Client: The target is the arsenite efflux transporter metallochaperone ArsD from Jeotgalibacillus.

Target sequence: MKKIQIFDPAMCCSTGVCGTSFDPDLPRVASVVSFLKQKNYPIERFNLTSEPHRFVENKTVQEALAKNPEGLPFTLVEGVIVQEGTYLSNQAFSEVTGIAADQFPSAGDAPKQKIRLSIQ

Starting nanobody: QVQLVESGGGLVQAGDSLTLSCAASGRTSSIFTLGWFRQHPGKEREFVASIYAHADDPYYADSVKGRFTISRDDVKNMVYLQMNSLKPEDTAVYYCAASRILGLYIYEEDVNYWGQGTQVTVSS

Predicted complex (target, then binder):
Amino acid sequence: MKKIQIFDPAMCCSTGVCGTSFDPDLPRVASVVSFLKQKNYPIERFNLTSEPHRFVENKTVQEALAKNPEGLPFTLVEGVIVQEGTYLSNQAFSEVTGIAADQFPSAGDAPKQKIRLSIQ
Amino acid sequence: QVQLVESGGGLVQAGDSLTLSCAASGRTSSIFTLGWFRQHPGKEREFVASIYAHADDPYYADSVKGRFTISRDDVKNMVYLQMNSLKPEDTAVYYCAASRILGLYIYEEDVNYWGQGTQVTVSS
Repeated sequence: MKKIQIFDPAMCCSTGVCGTSFDPDLPRVASVVSFLKQKNYPIERFNLTSEPHRFVENKTVQEALAKNPEGLPFTLVEGVIVQEGTYLSNQAFSEVTGIAADQFPSAGDAPKQKIRLSIQ
Repeated sequence: QVQLVESGGGLVQAGDSLTLSCAASGRTSSIFTLGWFRQHPGKEREFVASIYAHADDPYYADSVKGRFTISRDDVKNMVYLQMNSLKPEDTAVYYCAASRILGLYIYEEDVNYWGQGTQVTVSS
């Protein structure tokens, strides 16, 4: 299994709903990470606010931030950056993991109607 | 593009406390580490304290650890240095510093933006 690491920019929560702007990729990626962890897939996700030392200790991430301080998020597969500035699509997650793309949560996972009514 | 403005310096007596403030403005989104340096007369600037711009992790030079506290206020874009138990050897010009490099210790050559400095004088 190819190890996946996601390095998020500073933010108050992984879903992004607590900020002044909404990024629909954040809830989707949170769901994908949860799904992959449930399958015991090797995936980690780090936030600059909560785990700055994880960024500092990763030489690849440190060098990438030095070159482009606004380049987050980073996604690494087997220690190599494969995505900068945005998150992998569910198709890209499928290609890396070998798990069929239709098993991944997507924007379509938002319930048709009950959606935003936010049972949250 | 980033401007740093210090305030709060002055003349105090040994044993006194003093708080320095630094207001950051401009394009601060690329700044990962904020801190304070000081320059004694006739010497190079030396590191005092730092804090991550996006986390509450501070770091201190040994000479000030336990006496100085660095903090930040993200809403106001402010960085503070609370200086307690001041000694005559703390007399220096204090500079606010900002770096695009994420790391607890800031080397002087890695500082991207400096304030103009504020004088702190501690008399015996």

Consultant: The structures and binding effects here are all computed predictions, not measurements.

Client: Numbering sequentially along each chain, the first candidate has Y to I at position 52, in CDR2, where the tyrosine rests against target P52. Is that an upgrade?

Consultant: No, a predicted downgrade, with no reliable binding arrangement. Isoleucine may lack the flat face that lets a ring lie against proline. The starting nanobody remains the parent sequence.

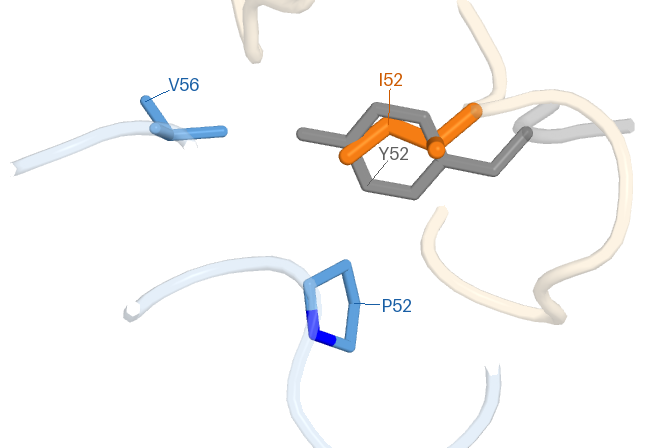
Y to I at position 52 near target P52 and V56, with the old side chain gray, the new one orange and target residues blue. Dashes in these pictures mark polar contacts in a single prediction; the description keeps to bonds found in a majority of the models.

Client: Binder F32, in CDR1, touches target L48, L65 and P69. What does F to L at position 32 do to the strength of the complex?

Consultant: Strengthens it, in the model. L32 keeps target L65 and P69 but gives up L48. Binder I101 gains contact with target A66, while binder S30 loses P69. Perhaps the smaller hydrophobic side chain lets the loops settle differently. This becomes the parent sequence.

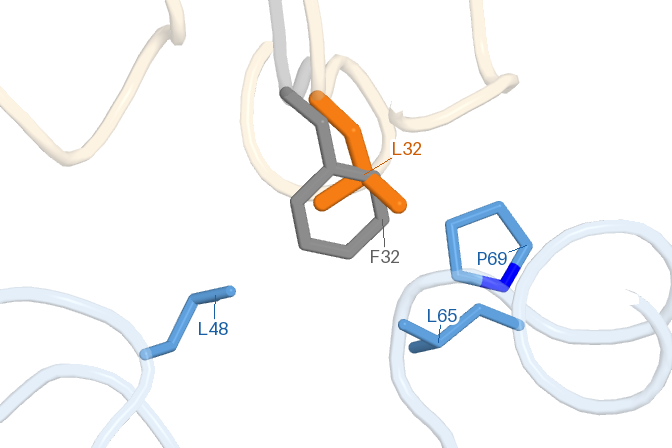
F to L at position 32, with target L48, L65 and P69.

Client: Binder L32 meets target L65 and P69, while L102, in CDR3, contacts target L48, F55 and V56 and hydrogen-bonds to Q62 through backbone. Tell me what L to Y at both positions 32 and 102 does to affinity.

Consultant: Lowers predicted affinity sharply, and no dependable complex emerges. Large, polar-tipped rings may crowd these hydrophobic contacts, though neither substitution can be blamed separately.

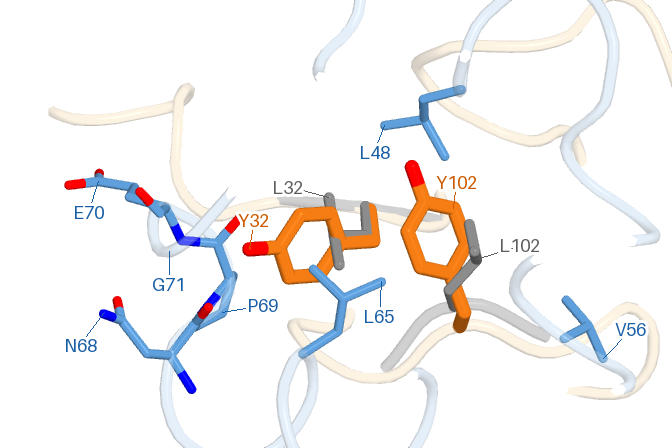
L to Y at positions 32 and 102, overlaid on the parent's pose, with target residues including L48, V56, L65 and P69.

Client: Is L to I at position 102 harmful or helpful, given that leucine's place against target L48, F55 and V56?

Consultant: Very harmful, apparently: the prediction cannot place the binder with confidence. Isoleucine has the same size but branches nearer the backbone, so shape probably matters here.

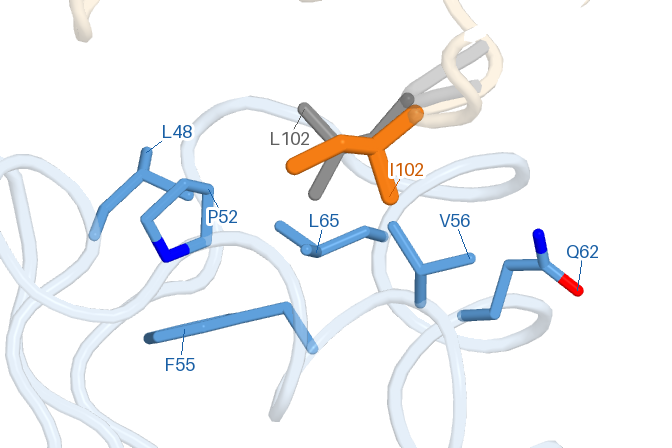
L to I at position 102, with target L48, P52, F55, V56, Q62 and L65.

Client: Binder L104, in CDR3, has no consistent target contact. Good or bad for binding: L to E at position 104?

Consultant: Predicted to be very bad, leaving the docking uncertain. The contacts don't explain it, although a new charge might disturb the loop's conformation.

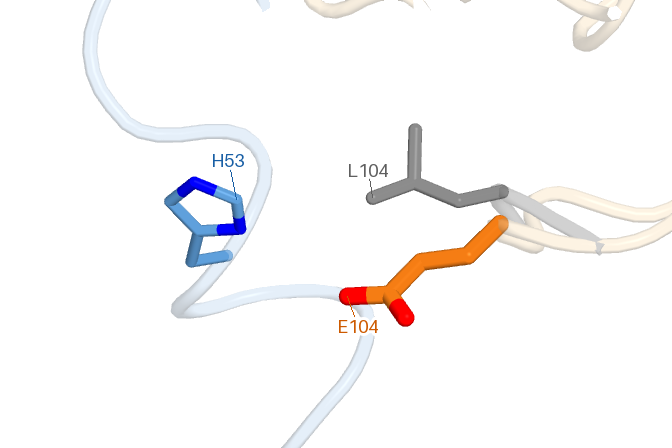
L to E at position 104, with target H53.

Client: Binder R27, in CDR1, forms a salt bridge with target E70. Does R to F at position 27 improve binding?

Consultant: No, it makes predicted binding worse. F27 finds no lasting partner, though binder S30 regains target P69. Losing the charge pair is the likely cost, and R27 stays.

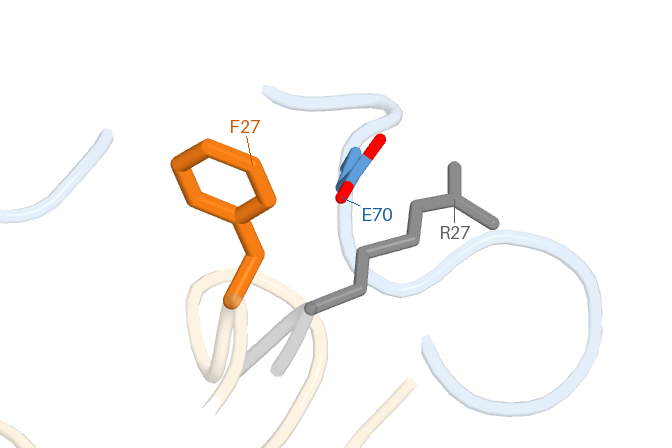
R to F at position 27, with target E70.

Client: Binder D110, in CDR3, makes no regular contact with the target. Is D to E at position 110 an upgrade?

Consultant: No, more of a sidegrade in the prediction. E110 doesn't engage the target either, and keeping the same charge away from the interface presumably changes little. The parent sequence keeps D110.

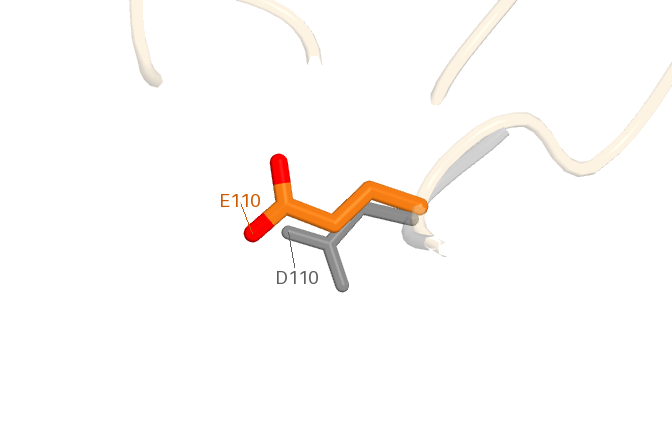
D to E at position 110, with no target residue near enough to draw.

Client: What does L to N at position 32, replacing the leucine against target L65 and P69, do to the strength of the complex?

Consultant: Weakens the modelled complex greatly, and its geometry becomes unreliable. Asparagine is close to leucine in size, but its amide probably pays for shedding water beside nonpolar side chains that offer no hydrogen bonds.

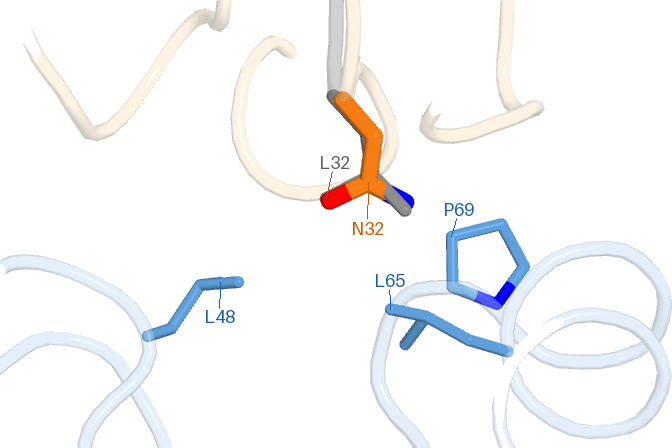
L to N at position 32, with target L48, L65 and P69.

Client: Take the same leucine, beside target L65 and P69. Tell me what L to I at position 32 does to affinity.

Consultant: Lowers expected affinity steeply, with no trustworthy placement. Being hydrophobic seems insufficient, and branching next to the backbone may spoil the fit. L32 stays.

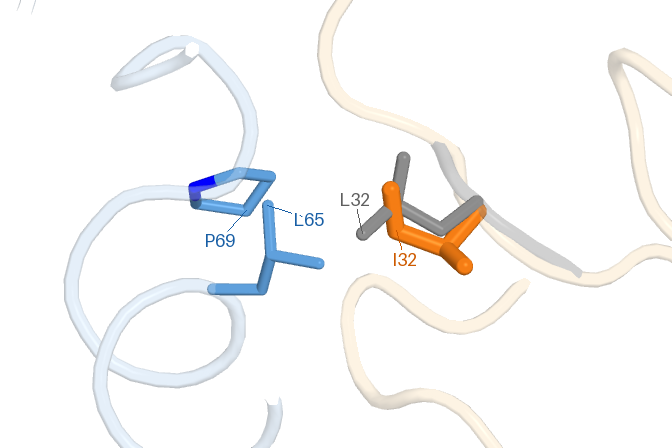
L to I at position 32, overlaid on the parent's pose, with target L65 and P69.

Client: This candidate combines R to F at position 27 with Y to F at position 52. The arginine pairs with target E70, and the tyrosine lies on target P52. Harmful or helpful?

Consultant: Severely harmful, by prediction, and no clear binding mode appears. The position 27 substitution costs less alone, which hints that the tyrosine's hydroxyl matters, at least once R27 is gone. The contacts don't show why.

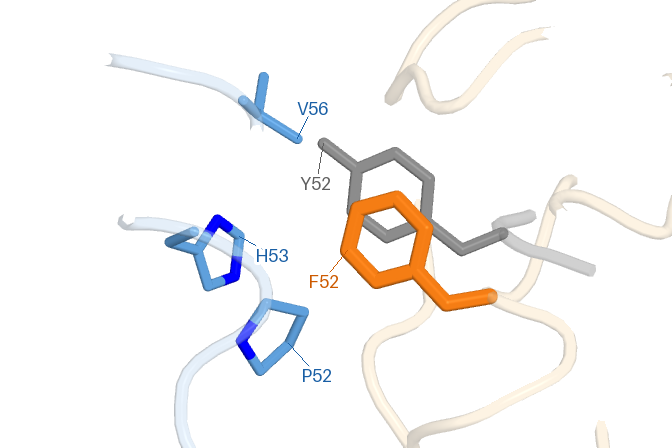
Y to F at position 52, with target P52, H53 and V56.

Client: In the parent sequence, S30 of CDR1 has a backbone hydrogen bond with target E70. Good or bad for binding: S to I at position 30?

Consultant: Good, as modelled. I30 presses against E70 in place of that hydrogen bond, possibly using the nonpolar carbons beneath glutamate's charged tip. This candidate becomes the parent sequence.

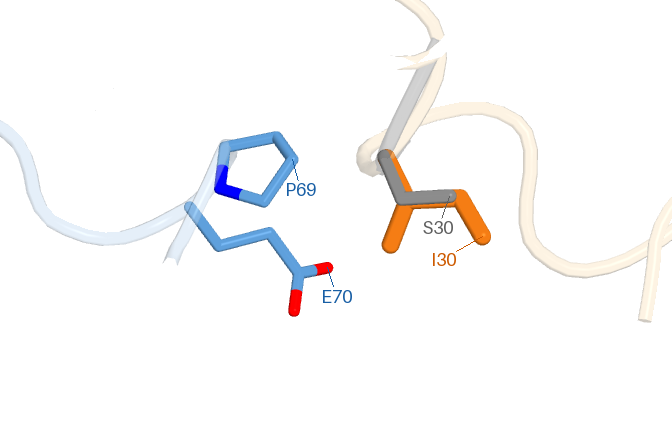
S to I at position 30, with target P69 and E70.

Client: Binder I30 now leans on target E70, while Y107, in CDR3, has no persistent target contact. Does I to V at position 30, together with Y to P at position 107, improve binding?

Consultant: Yes, predicted binding improves. V30 still touches E70, and P107 also lacks a stable contact. Valine might fit more neatly or proline might stiffen the loop, but their effects can't be separated. Both enter the parent sequence.

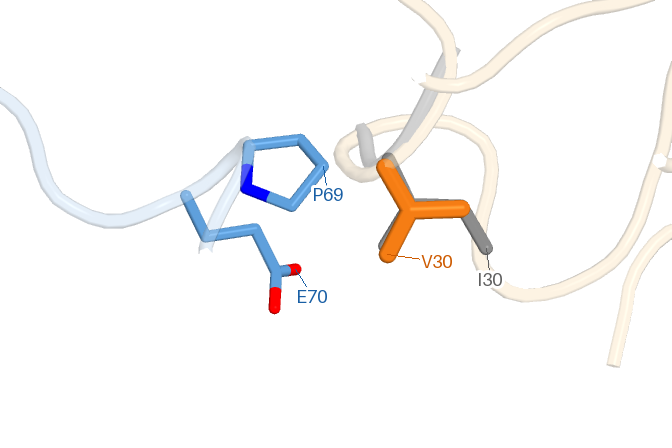
I to V at position 30, with target P69 and E70.

Client: Binder A55, in CDR2, sits against target T49 and P52. Is A to F at position 55 an upgrade?

Consultant: No, a large predicted downgrade, without a convincing bound structure. A space that suits a methyl group probably cannot hold a phenyl ring.

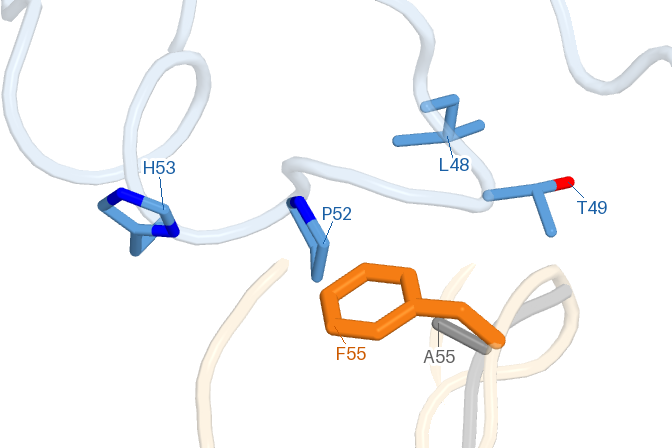
A to F at binder position 55, overlaid on the parent's pose, with target L48, T49, P52 and H53.

Client: Binder V30 touches target E70. What does V to F at position 30 do to the strength of the complex?

Consultant: Weakens it substantially, in the model, even though F30 reaches target P69 as well as E70. The contacts alone don't account for that. The ring may push neighbouring residues out of their best fit.

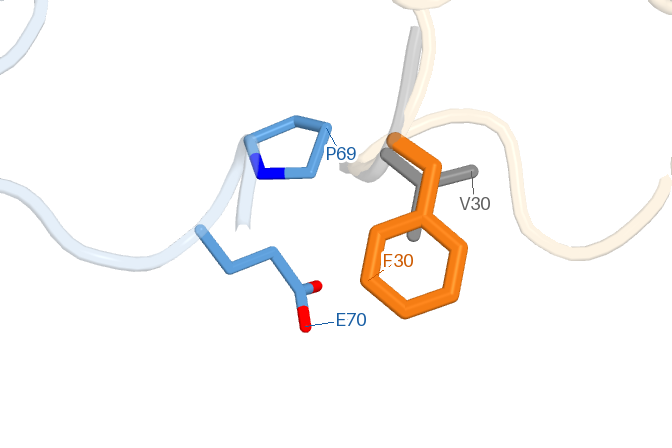
V to F at position 30, with target P69 and E70.

Client: Binder L102 now contacts target L48 and V56 and retains its backbone hydrogen bond with Q62. Tell me what L to T at position 102 does to affinity.

Consultant: Lowers computed affinity greatly, and the binder has no well-defined position. Threonine is shorter, more polar and branched like isoleucine, so it probably covers this hydrophobic patch poorly. L102 stays.

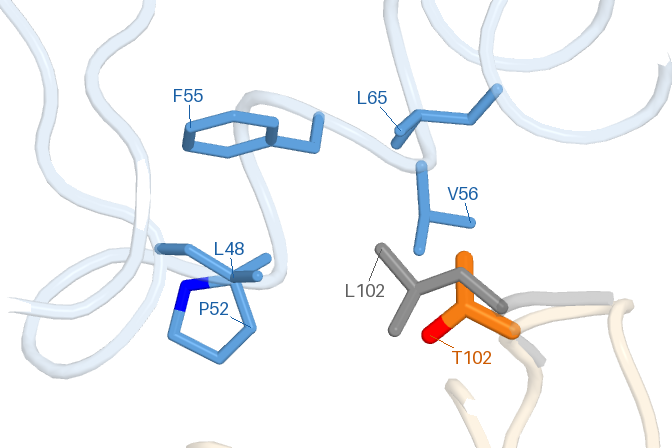
L to T at position 102, overlaid on the parent's pose, with target L48, P52, F55, V56 and L65.

Client: Which candidate is best overall?

Consultant: The one carrying S to V at position 30, F to L at position 32 and Y to P at position 107. It is predicted to bind far better than the starting nanobody, with moderate confidence in its interface.

Final sequence: QVQLVESGGGLVQAGDSLTLSCAASGRTSVILTLGWFRQHPGKEREFVASIYAHADDPYYADSVKGRFTISRDDVKNMVYLQMNSLKPEDTAVYYCAASRILGLYIPEEDVNYWGQGTQVTVSS

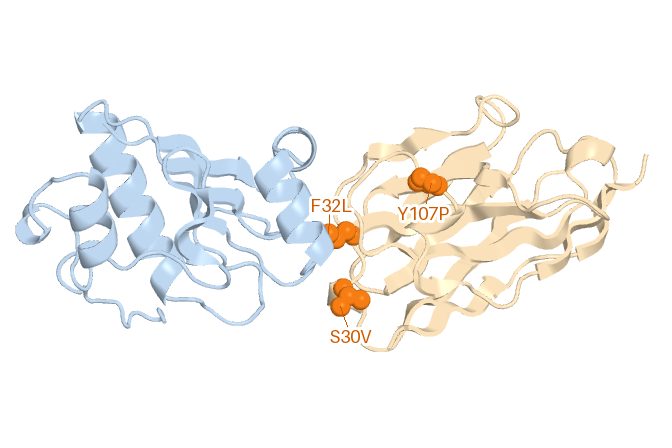
The whole final complex, with the target pale blue, the binder pale orange and side chains that differ from the start as orange spheres.

Client: What does this target want from a binder?

Consultant: The predictions favor closely fitted, modestly sized hydrophobic side chains. Leucine suits binder position 32, against target L65 and P69, and position 102, against target L48 and V56 with a backbone hydrogen bond to Q62. Alongside, binder R100 and I101 meet target P69 and A66 respectively, though neither is varied.

Around target E70, they favor binder R27 for the salt bridge and valine or isoleucine at position 30, with binder S29 adding a hydrogen bond. In CDR2, they favor tyrosine at position 52 against target P52 and a small residue at position 55 against target T49 and P52. Binder H54, also unvaried, touches target A10 and L48 and has a backbone hydrogen bond with T49. Proline at position 107 is supported only together with V30.

The predictions argue against large rings at positions 30 and 55, isoleucine or polar residues at 32 and 102, and losing the salt bridge. They also disfavor glutamate at 104, so a loop residue without a steady contact is not necessarily free to change.